Editing a nanobody against a RusA family endonuclease

The target was a bacterial RusA family crossover junction endodeoxyribonuclease.

Target sequence: MVSFVVHGEPVPQPRPRVSTVGGFARAYVPKDHPVHAYRQAVQLAAAGAGLRHVTTSVQVVIGCVFARPKSHFAKRGLKATAPQLPRPDVDNLAKAVLDALGGFFDDTLVEGLTVAKCYGEPARTEVTIECTS

Starting nanobody, numbered sequentially rather than by an antibody scheme: QWQLVESGGGLVQAGGSLRLSCTASGFTFDRTVFGWYRQTAGNEREWVAFISTGGYTYYADSVEGRFTISRDNAKNTVYLQMNSLKPEDTAVYYCAALDIPDDGGPPGFYWGQGTPVTVSS

All structures and binding effects described here were predicted by computer, and none was measured.

The first variant carried Pro106→Tyr in the binder's CDR3 loop, and recognition of the target was predicted to continue essentially unaltered. Proline had only grazed the target's His53 and Gly103, whereas tyrosine rested against both and hydrogen-bonded to His53. Meanwhile, the binder's Tyr37 lost its hydrogen bond to the backbone of target Leu44, so gain and loss may have offset each other. The starting sequence remained the working design.

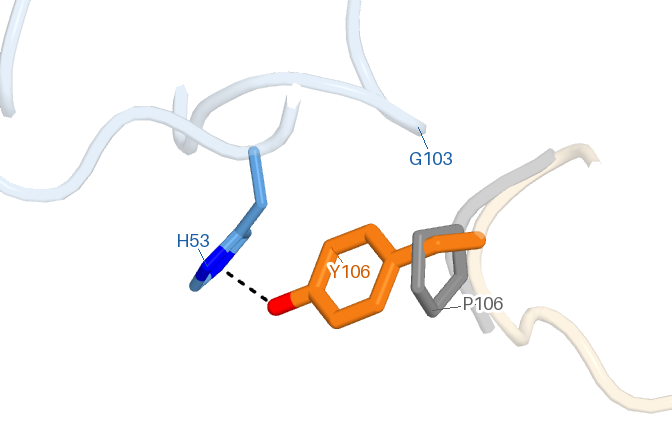
Pro106→Tyr, with the old side chain in gray, the new one in orange, and target residues His53 and Gly103 in blue. Each close-up shows one of several predicted models, with close polar atoms joined by dashes; the text follows the consensus of the predictions, so the two can differ.

With Asp103→Glu, also in CDR3, the working design was roughly matched as a predicted binder. Neither side chain made lasting contact with the target, so lengthening it while keeping its negative charge probably mattered little. The edit was not kept.

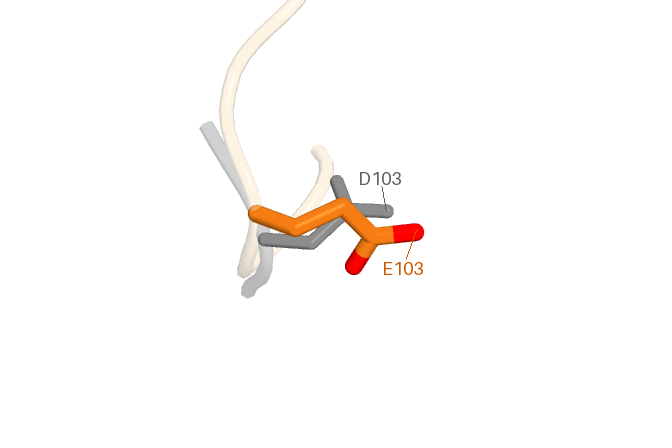
Asp103→Glu, with no target residue near enough to draw.

Next came Tyr56→Thr in CDR2, and the predicted call was enhanced binding. Tyrosine had lain against target Ala37 and hydrogen-bonded to the backbone of target Asp32. Threonine kept the first contact and gave up the second, so the contacts alone did not explain the gain. A compact side chain may simply have been easier to fit beside the target's helix. This variant became the working design.

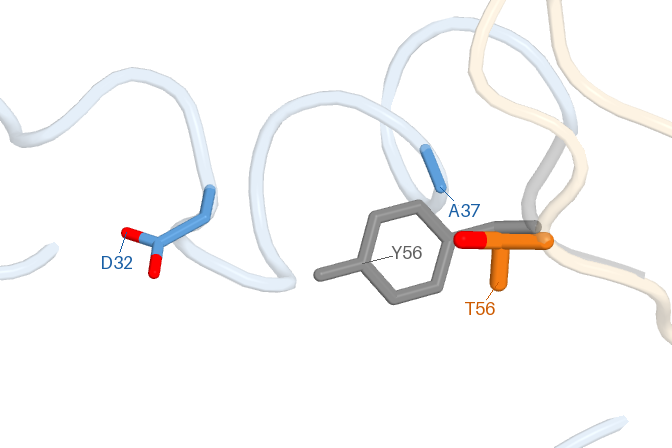
Tyr56→Thr beside target residues Asp32 and Ala37.

Tyr58→Arg in the binder's CDR2 was predicted to strengthen binding. In the working design, tyrosine had leaned on the target's Tyr38 and Ala41. Arginine lay against Gly8 and Tyr38 instead and hydrogen-bonded to the target backbone at His7, Gly8 and Glu9, although binder Trp47 lost its packing against target Val5. Arginine's flat tip carries several hydrogen-bond donors, which probably suited the backbone oxygens where the target's strand turns into a loop. Arg58 joined Thr56 in the working design.

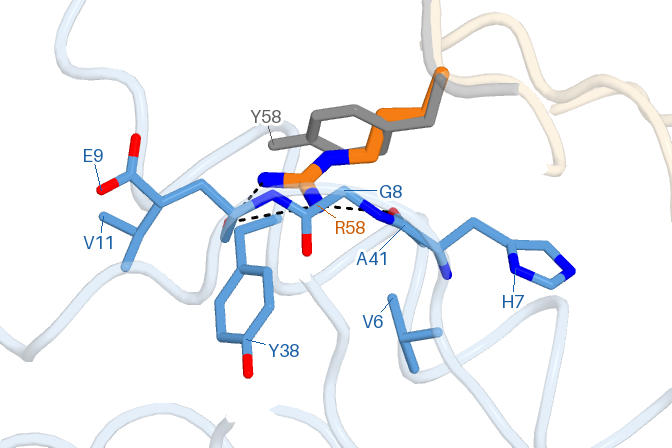
Tyr58→Arg among target residues including His7, Gly8, Glu9, Tyr38 and Ala41.

When Pro106→Tyr was made on this new background, predicted recognition stayed about the same. Proline had only brushed target Gly103, while tyrosine again touched Gly103 and His53 and hydrogen-bonded to the histidine. This time nothing was lost elsewhere, which suggested that these extra contacts were worth little in themselves. Proline stayed.

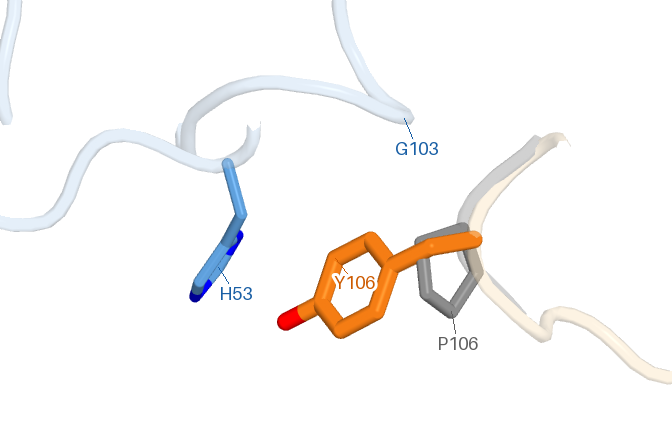
Pro106→Tyr near target residues His53 and Gly103.

With Thr53→Ser in CDR2, the working design remained by far the better predicted binder. Serine preserved the backbone and side-chain hydrogen bonds to target Gln40 but, lacking threonine's methyl group, no longer packed against it. The binder's framework also loosened: Tyr37 lost its bond to the backbone of target Leu44, and Trp47 lost both a hydrogen bond to the backbone of target Val5 and its contact with Val6. Those distant losses suggested a shift in how the whole nanobody sat.

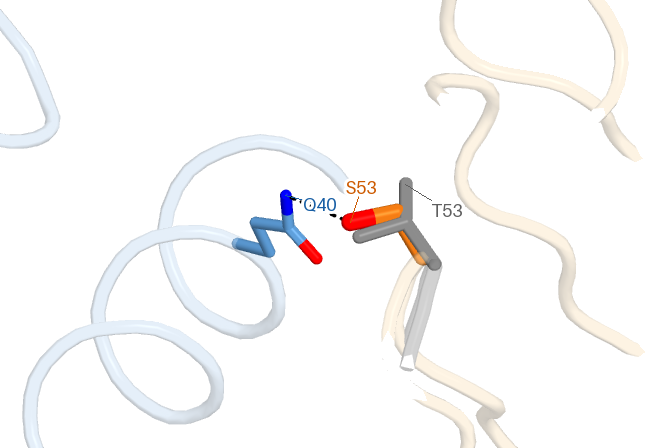
Thr53→Ser next to target residue Gln40.

For Ser52→Asp in CDR2, the predicted call was sharply reduced binding. Serine had sat against target Ala37, but the variant could not be placed on the target with confidence, so its contacts were unknown. A larger, charged group may have been hard to accommodate against that small nonpolar residue.

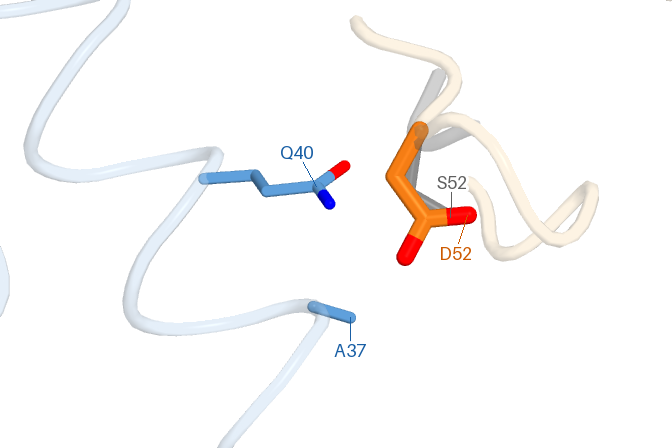
Ser52→Asp with target residues Ala37 and Gln40.

Phe50→Trp in the binder's CDR2 greatly weakened modelled binding. Phenylalanine had covered Gln40, Ala41 and Leu44 on the target helix. Tryptophan touched these and Ala37 too, and binder Pro106 gained contact with target His53. However, binder Tyr37 and Trp47 lost the same framework contacts as with Thr53→Ser. The bigger ring plausibly propped the nanobody out of position, and phenylalanine was retained.

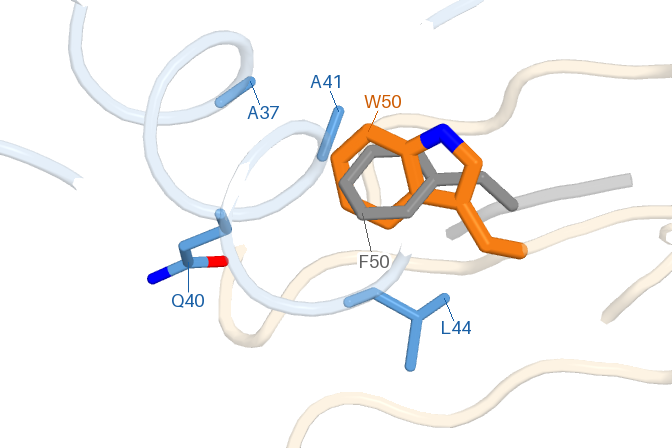
Phe50→Trp facing target residues Ala37, Gln40, Ala41 and Leu44.

When Asp30→Ser was made in CDR1, recognition was expected to continue much as before. Neither residue engaged the target steadily, so the negative charge here appeared to contribute little. The working design was left as it was.

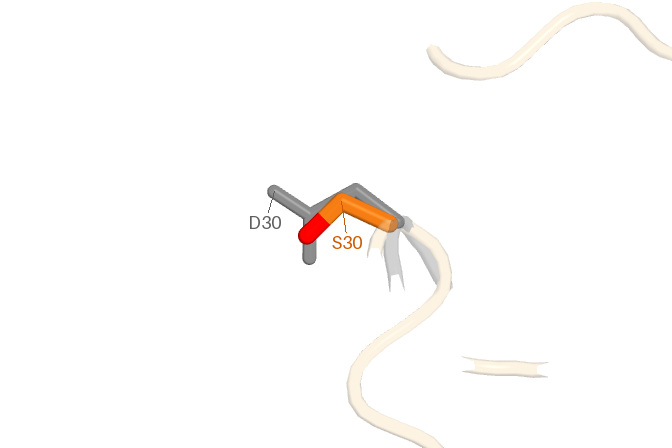
Asp30→Ser, with no target residue within drawing range.

With Phe34→Val in CDR1, the variant fell far behind the working design as a predicted binder. Both side chains made only glancing contact with target Leu44, yet binder Tyr37 lost its bond to that residue, and binder Trp47 lost its hold on target Val5 and Val6. Phenylalanine may have supported the nanobody's own fold, filling space that valine could not.

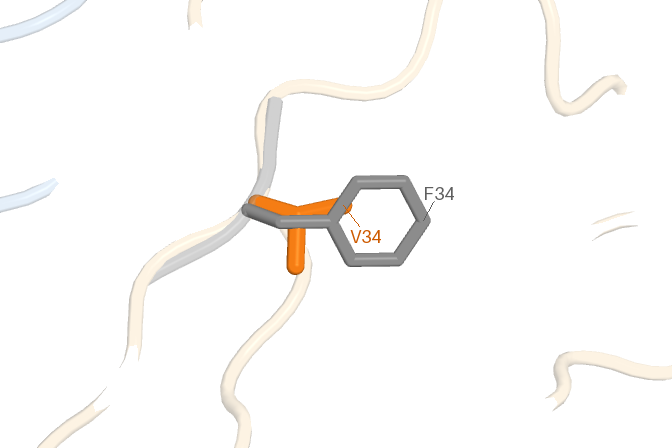
Phe34→Val, with no target residue close enough to appear.

Then came Thr53→Asp, and the predicted call was no real change in binding. Like serine, aspartate kept the hydrogen bonds to target Gln40 without packing against it, so losing that packing could not alone account for serine's result. Here binder Val33 lost contact with target Leu44, but the Tyr37 and Trp47 contacts survived. Why aspartate spared them and serine did not was unclear. Threonine stayed.

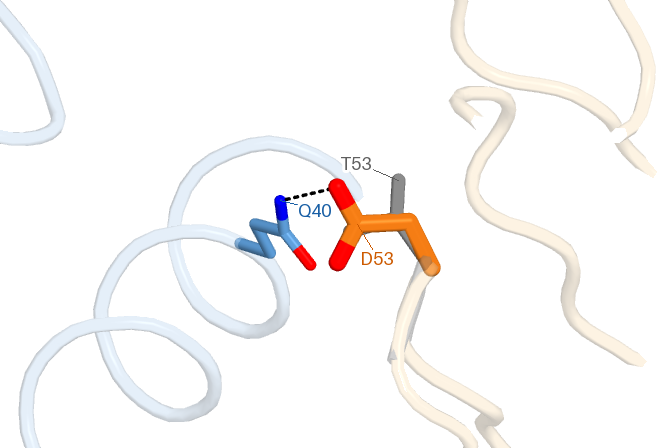
Thr53→Asp next to target residue Gln40.

Leu98→Arg in the binder's CDR3 left predicted binding about as it was. Arginine maintained leucine's contacts with target Gln43 and Leu44, probably through its long hydrocarbon stem, and added a hydrogen bond to Gln43. In exchange, binder Tyr37 lost its bond to target Leu44, and binder Pro107 parted from target Gly103. The trade appeared even, and the edit was not carried forward.

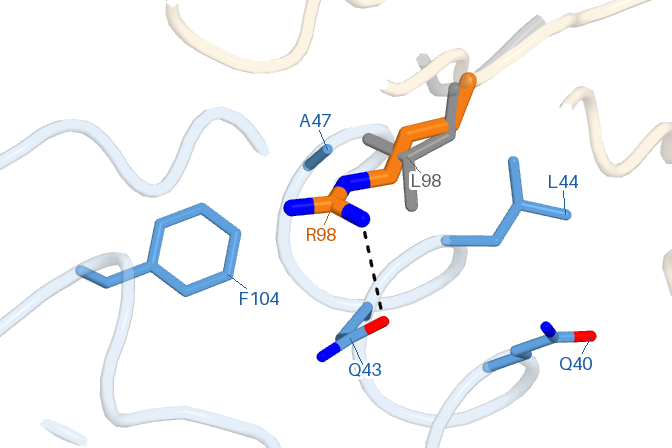
Leu98→Arg among target residues Gln40, Gln43, Leu44, Ala47 and Phe104.

When Ser52→Thr was made, recognition was predicted to deteriorate severely. Threonine touched target Gln40 as well as Ala37, and binder Pro106 reached target His53, but the framework contacts from Tyr37 to target Leu44 and from Trp47 to target Val5 and Val6 disappeared. Together with the aspartate result, this suggested that position 52 had little room for anything larger than serine.

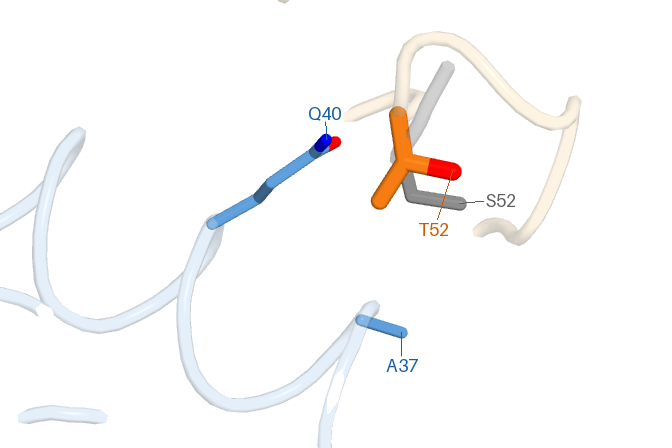
Ser52→Thr with target residues Ala37 and Gln40.

With Arg58→Lys, the working design remained the better predicted binder. Lysine kept the positive charge but only skimmed target His7, Gly8 and Ala41, making none of arginine's hydrogen bonds to the backbone. Binder Pro106 gained contact with target His53, while the same Tyr37 and Trp47 contacts fell away. Charge alone was apparently no substitute for arginine's shape and array of donors.

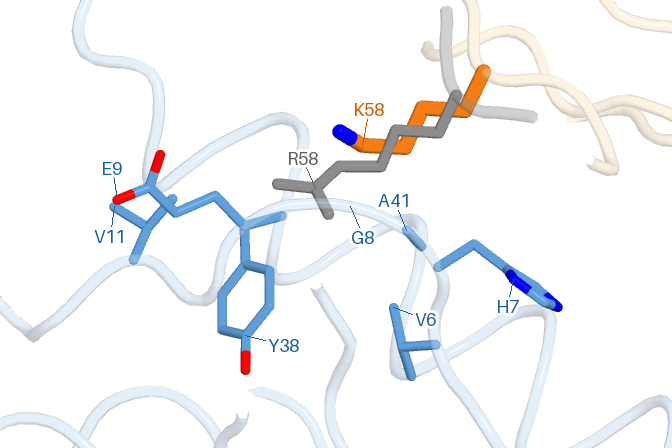
Arg58→Lys among target residues including His7, Gly8, Glu9, Tyr38 and Ala41.

For Arg58→Thr, the predicted call was reduced binding. Threonine scarcely reached target His7 and was probably too short to replace arginine's backbone bonds or its packing against target Gly8 and Tyr38. Binder Ile100 picked up target Gln43, but the Tyr37 and Trp47 losses recurred. Arginine stayed.

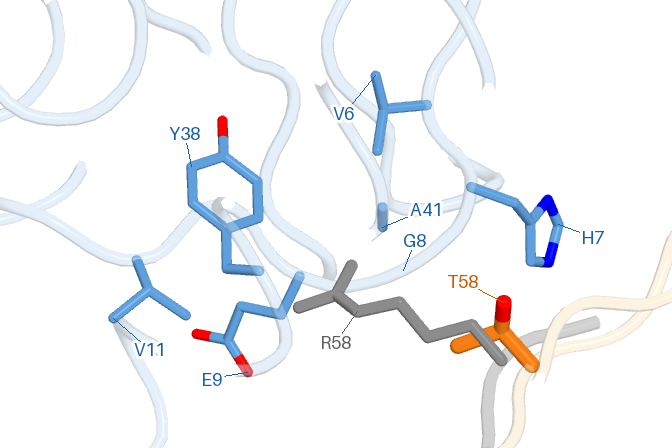
Arg58→Thr among target residues including His7, Gly8, Glu9, Tyr38 and Ala41.

Gly35→Val in the binder's CDR1 was predicted to weaken binding drastically. Glycine had only just touched target Leu44, and the variant yielded no reliable bound arrangement. A branched side chain where there had been none might have crowded Leu44 or the neighboring binder residues.

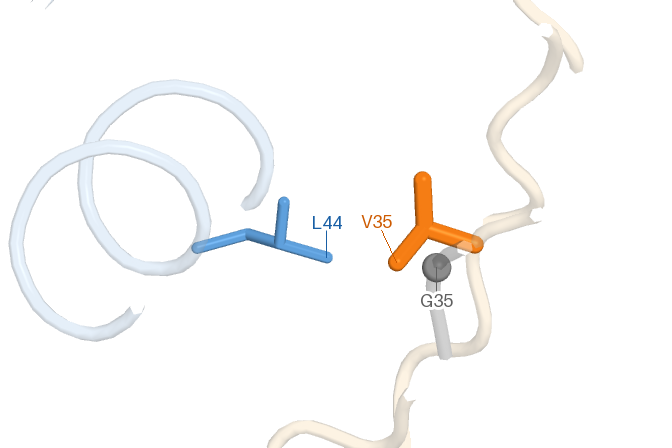
Gly35→Val near target residue Leu44.

The best design overall carried Tyr56→Thr + Tyr58→Arg. It was predicted to bind far better than the starting nanobody, and its interface was modelled with confidence.

Final sequence: QWQLVESGGGLVQAGGSLRLSCTASGFTFDRTVFGWYRQTAGNEREWVAFISTGGTTRYADSVEGRFTISRDNAKNTVYLQMNSLKPEDTAVYYCAALDIPDDGGPPGFYWGQGTPVTVSS

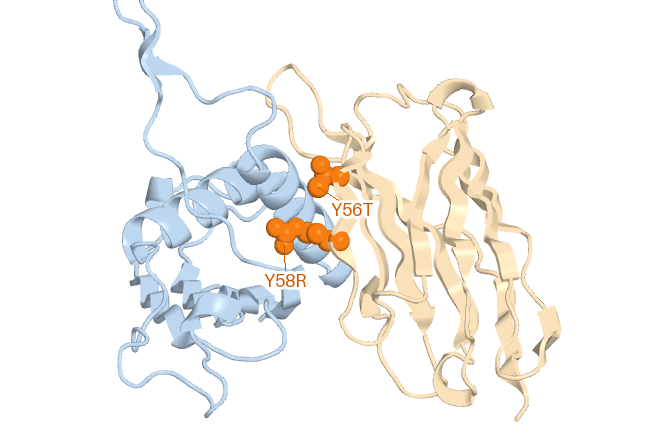
The whole final complex, with the target in pale blue, the binder in pale orange, and the side chains from Tyr56→Thr + Tyr58→Arg as orange spheres.

The predictions favored a binder that held both the target helix running from Ala37 to Gly48 and the strand and loop from Val5 to Glu9. At binder position 58 they preferred arginine, bonded to the target backbone, over tyrosine, lysine or threonine. Framework Trp47 engaged the same strand, and its Val5 and Val6 contacts went missing in every weaker variant that could be placed confidently. The bond from binder Tyr37 to target Leu44 seemed less decisive, since some neutral variants lost it too.

Along the helix, the predictions favored a close fit: compact threonine at binder position 56, small serine at 52, phenylalanine rather than tryptophan at 50, and threonine or aspartate at 53 to bond with target Gln40. The binder's Val33, Leu98, Ile100, Phe109 and Trp111 supplied largely nonpolar packing, with arginine tolerated at 98. The edits to avoid were added bulk at 35, 50 or 52, serine at 53, and valine in place of Phe34. Changes at 30 and 103, away from the target, and extra contacts from 106 brought no predicted benefit.